Edits to a minibinder against an MgtE intracellular domain-containing protein

The target is a magnesium transporter MgtE intracellular domain-containing protein from Oscillospiraceae.

Target sequence: MDENTKRMMEQLKADPAALRQLMQSRDGQALMQALTRPDNGAGLQRAMQSAMHGDMNVMAELVGRVAQSPEGAALMERVSQRLQK

Starting binder sequence: MSKKEELDYYKQKFLVGVAIVYGAVVMKAKKYGGEKAEEYKERAFEIMKDAIKRVADAPEEGKLEEIFEAFKEFTKKMMALINEILKAYEEANS

Computed backbone of the complex, before any changes:
Amino acid sequence: MDENTKRMMEQLKADPAALRQLMQSRDGQALMQALTRPDNGAGLQRAMQSAMHGDMNVMAELVGRVAQSPEGAALMERVSQRLQK
Amino acid sequence: MSKKEELDYYKQKFLVGVAIVYGAVVMKAKKYGGEKAEEYKERAFEIMKDAIKRVADAPEEGKLEEIFEAFKEFTKKMMALINEILKAYEEANS
Repeated sequence: MDENTKRMMEQLKADPAALRQLMQSRDGQALMQALTRPDNGAGLQRAMQSAMHGDMNVMAELVGRVAQSPEGAALMERVSQRLQK
Repeated sequence: MSKKEELDYYKQKFLVGVAIVYGAVVMKAKKYGGEKAEEYKERAFEIMKDAIKRVADAPEEGKLEEIFEAFKEFTKKMMALINEILKAYEEANS
């Protein structure tokens, strides 16, 4: 068994299903696009870099702006309903 | 995909996934949180911060496994928070 196959099996054991399920879902894909669309992803990239350095405010502002749109709000409502179950 | 590229891929997916879930929880806090809405939003922010810090602080060796464990724990905490928000709302409006 090669190292890539072994690593892939170990990743599945570490419970990748929740992250994979969210990111592969229709709503997850739509929210990803909503986060990137305004500036071709520049704002999202800045927010991710700031978050990795301990500043979550840029990410919180970006998410808040997406949530103010009718489309973004509807998508986030559907995601939150999945989390209730 | 190289080991570095694989790690970068999953770091990006982790950060986006955390952001999406955070946004969903903040929406619930605003809609159902009442006078505690700001408290719930602050708790959601701290849960997101802790999850990202856990990954940022993890050593390069084993960081991919830490990403998956951090997201699992993050999701569990956010599910618990949503349920707390909704339970309090239902009790206040029953």

All structures and effects described here are predicted, and none comes from a binding measurement.

The first design, A19I/I20W/K49R, is predicted to hurt binding relative to the starting binder. Before the edits, A19 and I20 on binder helix 1 sit against target M59 and target L22, L31 and V79, respectively, while K49 on helix 2 lies against target M56. The variant has no reliable placement on the target. Larger side chains may crowd the nonpolar surface facing helix 1, but no single edit can be blamed. The starting binder remains the current lead.

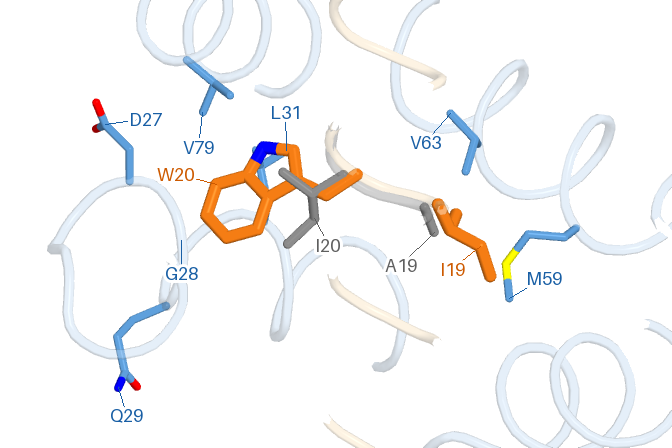
I20W and A19I laid onto the earlier pose near target L31, M59 and V79, with old side chains gray, new ones orange and target residues blue. The close-ups each come from a single predicted structure, whose polar contacts are dashed; only those that persist from model to model count as bonds in the text.

F45G seems, in the model, to hurt binding severely. F45 on binder helix 2 covers target M56, N57 and A60, and with glycine there the binder finds no dependable pose. Glycine removes the whole aromatic surface and also tends to destabilize helices, so both packing and folding may suffer. F45 stays.

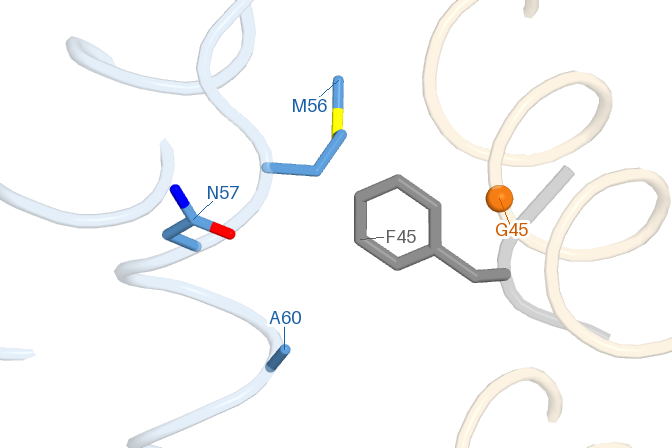
F45G with target M56, N57 and A60.

Variant Q12E shows a predicted gain in affinity. This residue on binder helix 1 rests against target M48 as either glutamine or glutamate. The edit adds a negative charge while keeping nearly the same shape, and the unchanged contact does not explain the gain. The Q12E design becomes the current lead.

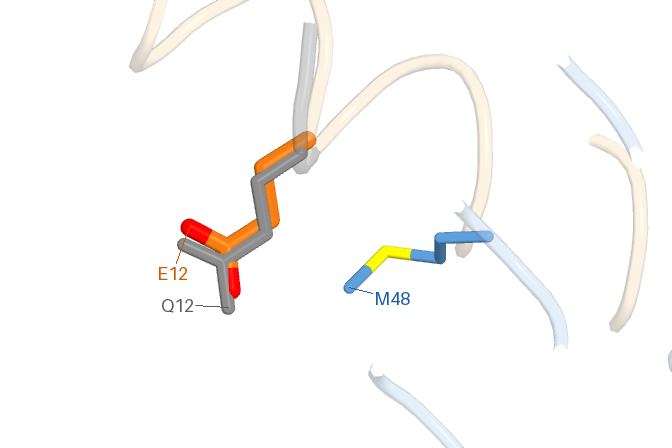
Q12E beside target M48.

The next design carries V16M/A56D/M79R, and what follows is a large impairment of predicted binding. On binder helix 1, M16 keeps target M32 but trades target M23 for L44. On helix 2, D56 only grazes target M52, which alanine packs against, and binder I52 loses that methionine too. On helix 3, R79 replaces packing against target L83 with a hydrogen bond to its backbone. Putting charges into two nonpolar contacts is a plausible cost, although the edits are not separated. None is kept.

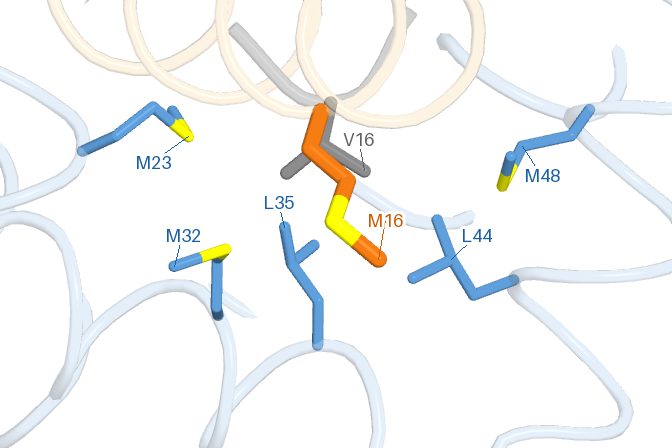
V16M among target M23, M32, L35, L44 and M48.

With K13I/V16N/M27R/F68K in place, the binder is predicted to fall far below the current lead. In the lead, binder K13 and V16 share target M23, with V16 also reaching target M32. M27, further along helix 1, meets target A67, A73 and M76, and F68 on helix 3 meets target P16. No credible complex emerges for the variant. Three hydrophobic contact residues become polar or charged at once, which probably strips away too much packing, and the design is dropped.

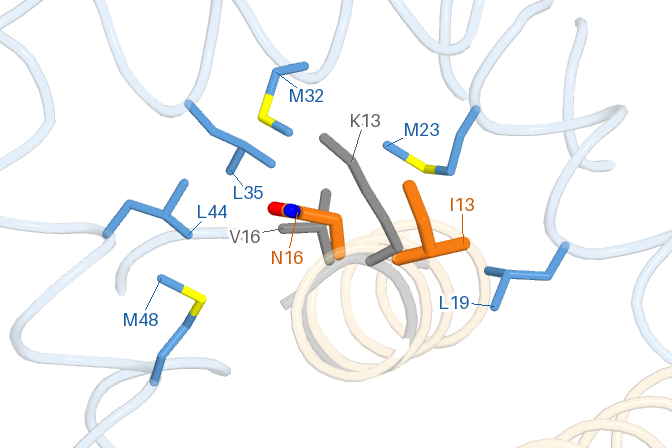
V16N and K13I laid onto the earlier pose near target L19, M23 and M32.

V26I leaves computed binding about where it is. V26 on binder helix 1 has no persistent contact with the target, and isoleucine, one carbon larger, just brushes target V63. So marginal a contact apparently adds little, and the current lead keeps its valine.

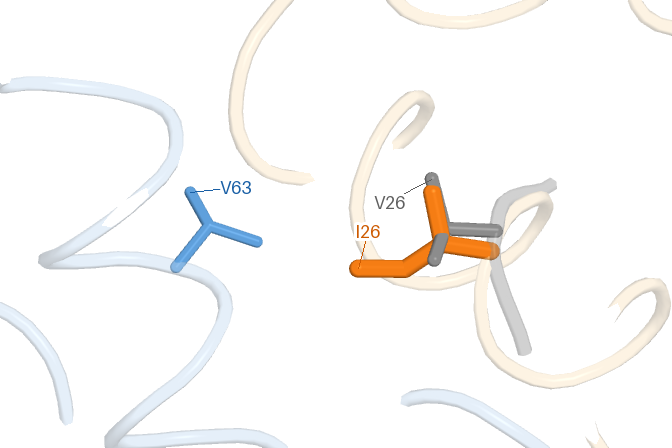
V26I beside target V63.

The K28N change is predicted to hurt binding. K28 on binder helix 1 forms a salt bridge with target E77, lies against target S80 and hydrogen bonds to target Q84. The shorter, neutral asparagine offers only a hydrogen bond to S80. The pose also moves, and binder I82 and L86 lose their packing on target L83 and Q84, respectively. Lysine's reach and charge seem to help hold this end of the interface, and it is retained.

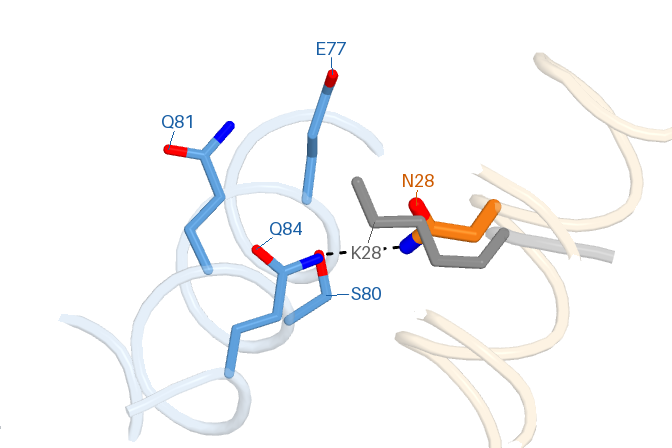
K28N with target E77, S80, Q81 and Q84.

F71Y seems to matter little for predicted binding. F71 on binder helix 3 touches target A18 and L19, whereas tyrosine keeps only L19, and binder Y22 loses target V63. The preserved aromatic ring may be enough here, with the added hydroxyl bringing no evident benefit. The current lead is unchanged.

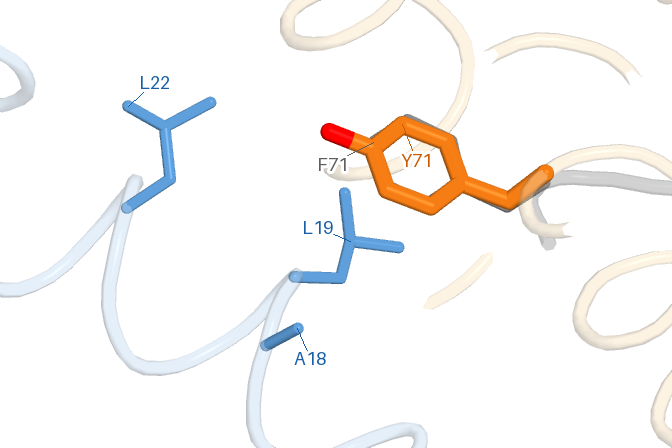
F71Y with target A18, L19 and L22.

Variant A24I, modelled against the target, shows a large loss in affinity. A24 on binder helix 1 fits against target V79 and S80, and isoleucine leaves the binder without a convincing pose. Alanine lets helices approach closely, so the likely reading is that isoleucine exceeds the available room. The edit is discarded.

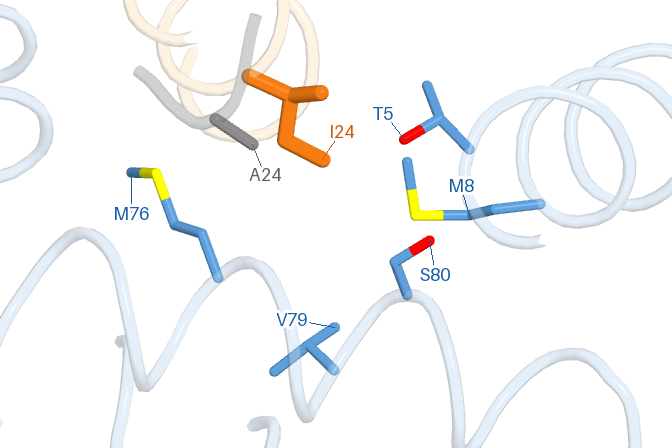
A24I with target M76, V79 and S80.

The binder is next changed by Y10W, and the predicted result is a large enhancement of binding. Y10 on binder helix 1 only skims target R20, but tryptophan packs against both R20 and target L19. Binder F68 also gains contact with that leucine. The broader indole ring probably covers the leucine and the long arginine side chain together, extending the buried surface. This design becomes the current lead.

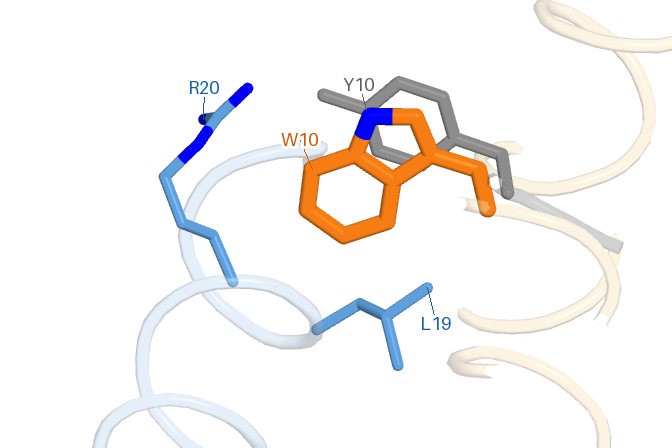
Y10W with target L19 and R20.

With V16Q in place, the binder is predicted to underperform the current lead. Binder V16 here touches target M23, M32 and L44, and glutamine keeps only the two methionines. Binder I20 picks up target L22, M23 and G28, while binder F68 loses target L19. A polar amide in nonpolar surroundings, together with the lost contacts, may outweigh those additions. The lead keeps V16.

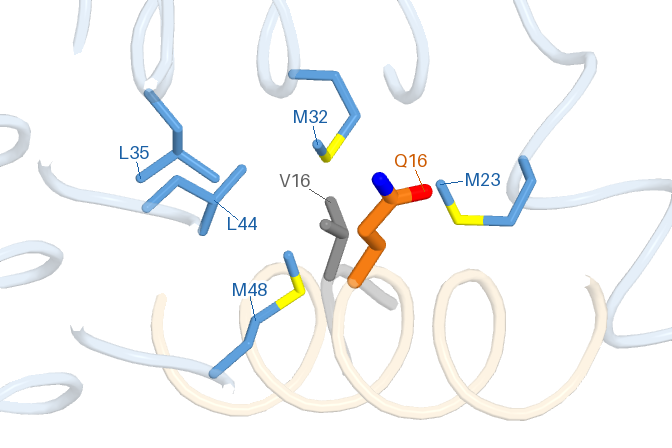
V16Q among target M23, M32, L35, L44 and M48.

I20L impairs modelled binding to the target. Binder I20 contacts target L31 and V79, and leucine keeps both while adding target L22 and L75. Binder E12 and V16 gain contacts as well, so lost packing does not account for the result. Leucine branches further from the backbone than isoleucine and may fit less comfortably despite touching more. I20 is retained.

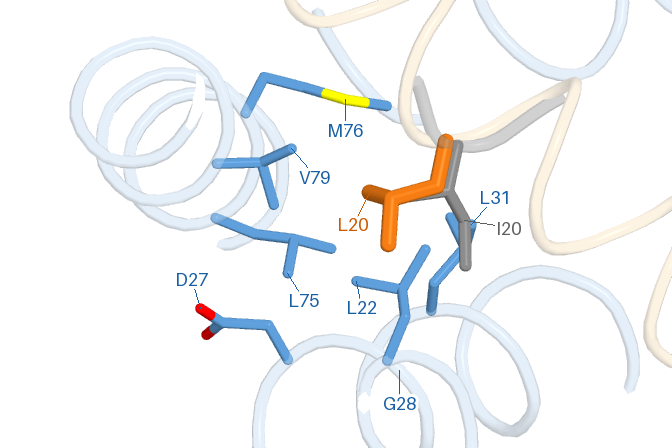
I20L among target L22, L31, L75 and V79.

The V16Q/A24V/E73D change is predicted to help binding. Binder Q16 again keeps target M23 and M32 without L44, and binder I20 turns toward target L22, M23 and G28 and away from V79. Binder V24 adds target M76 to alanine's contacts with V79 and S80, although binder K28 loses target S80 and Q84. Position 73 on helix 3 has no lasting target contact as either acid. Because V16Q alone is unfavorable, the gain presumably comes from the other edits or from the combination. Valine may fill a space too small for isoleucine, but it is not tested alone. All three edits enter the current lead.

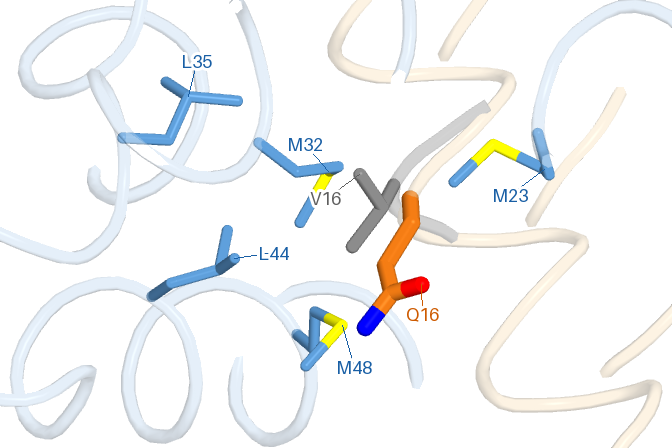
V16Q with target M23, M32, L35, L44 and M48.

K13Y/A19Y/E65W/L86M appears in the model to hurt binding badly. In the lead, binder K13 and A19 meet target M23 and M59, respectively, while on helix 3 E65 lies against target A14 and L86 lightly touches target Q84. The variant cannot be placed with any certainty. Three new aromatic rings may be more than the interface can accommodate, and the edits are dropped.

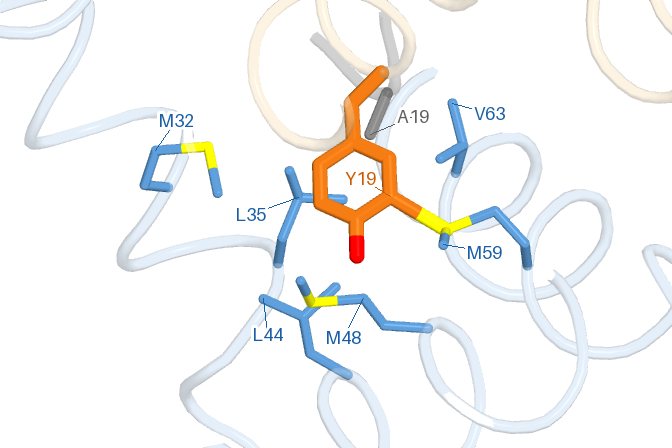
A19Y among target M32, L35, M48, M59 and V63.

Variant K13Y/K49M/E65W shows a large predicted loss in affinity. The binder residues replaced normally contact target M23, M56 and A14, respectively, and again no reliable pose results. Since A19 is intact, tyrosine at that position is not needed for such a loss. Suspicion falls on the shared K13Y and E65W, although K49M may contribute. The current lead stands.

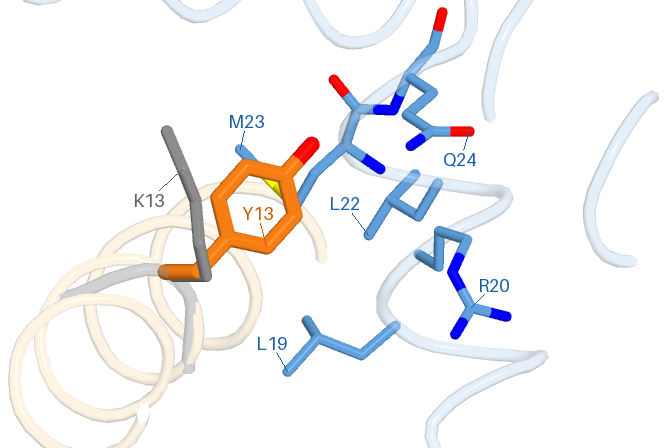
K13Y laid onto the earlier pose near target L19, R20 and M23.

The binder is changed by G17A/A19P/F68V, and computed binding is heavily impaired. Binder position 17 makes only faint contacts as either residue, and P19 adds target L35 to M59. Binder V68 gives up target D15, P16 and L19 for target L12. The pose shifts, and despite new contacts elsewhere, binder W10 loses target L19 and R20 and binder K13 loses target M23. Proline may distort helix 1, and valine lacks the reach of the phenylalanine ring, so either could disturb this patch. None of the edits is kept.

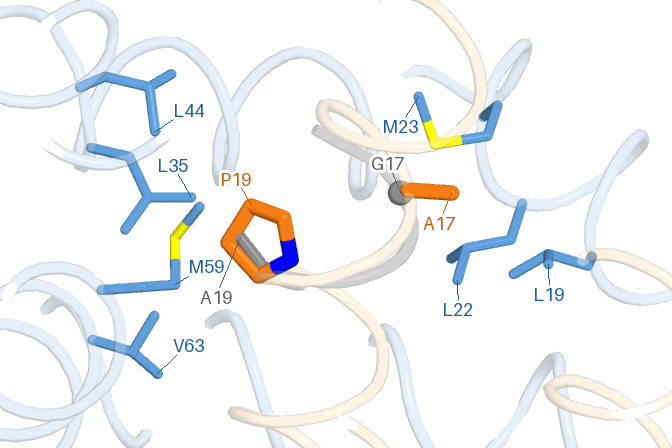
A19P and G17A near target L19, M23, L35 and M59.

With K11L/V26I/I47L/M78S in place, the binder is predicted to outperform the current lead. On binder helix 1, L11 packs against target M52 where lysine has no stable contact, and I26 engages target V63 and A67 where valine only grazes A67. Binder positions 47 and 78 have no sustained target contact before or after. Binder E12 gains a hydrogen bond to target Q45, while binder V21 loses target L83. The added nonpolar packing is a reasonable explanation, but V26I alone is neutral in an earlier design, and no edit can be singled out. All four are carried forward.

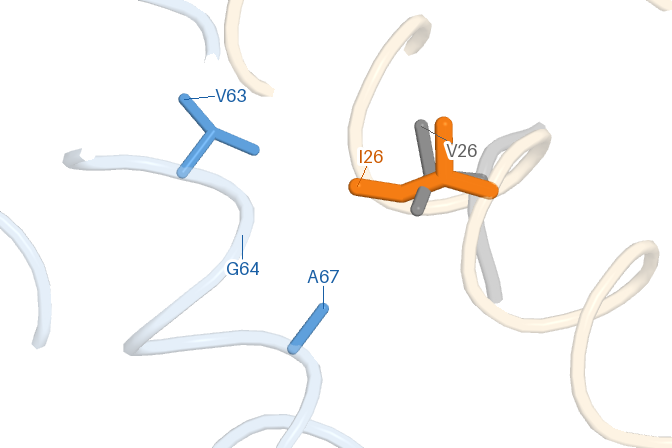
V26I with target V63, G64 and A67.

This last design is the best overall. It carries Y10W/K11L/Q12E/V16Q/A24V/V26I/I47L/E73D/M78S, has a confidently modelled interface and is predicted to bind far better than the starting binder.

Final binder sequence: MSKKEELDYWLEKFLQGVAIVYGVVIMKAKKYGGEKAEEYKERAFELMKDAIKRVADAPEEGKLEEIFEAFKDFTKKSMALINEILKAYEEANS

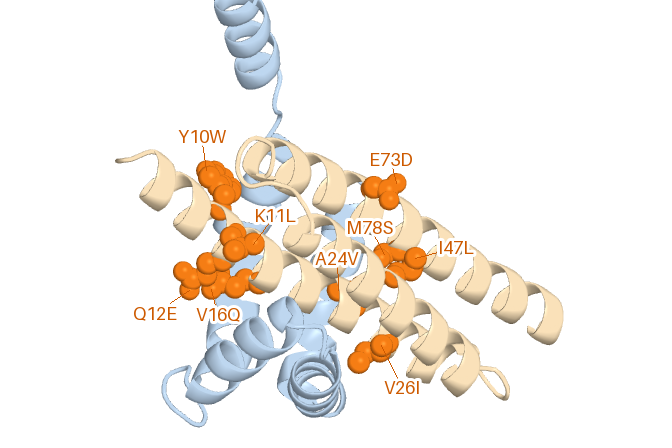
The final complex, with the target pale blue, the binder pale orange and side chains that differ from the start as orange spheres.

The predictions favor a binder that lays closely fitted nonpolar side chains across the target's methionine- and leucine-rich helices. Helix 1 carries most of the interface, with tryptophan at 10 over target L19 and R20, isoleucine at 20 beside target L22 and L31, and a residue no larger than valine at 24 against target M76, V79 and S80. Binder L11, L15, A19, Y22, I26 and M27 complete that surface. Helix 2 supplies F45 and I52 around target M56, and helix 3 supplies F68 and an aromatic ring at 71 around target L19. Among polar binder residues, the predictions favor glutamate at 12 and lysine at 28, paired with target E77, while glutamine at 16 appears in an improved design only alongside other edits.

The predictions disfavor removing the ring at binder position 45, shortening K28 to asparagine, and placing leucine at 20 or isoleucine at 24. On the weaker evidence of combined edits, they also argue against charges at nonpolar contacts, bulky residues or proline at 19, and aromatic rings at 13 and 65 together.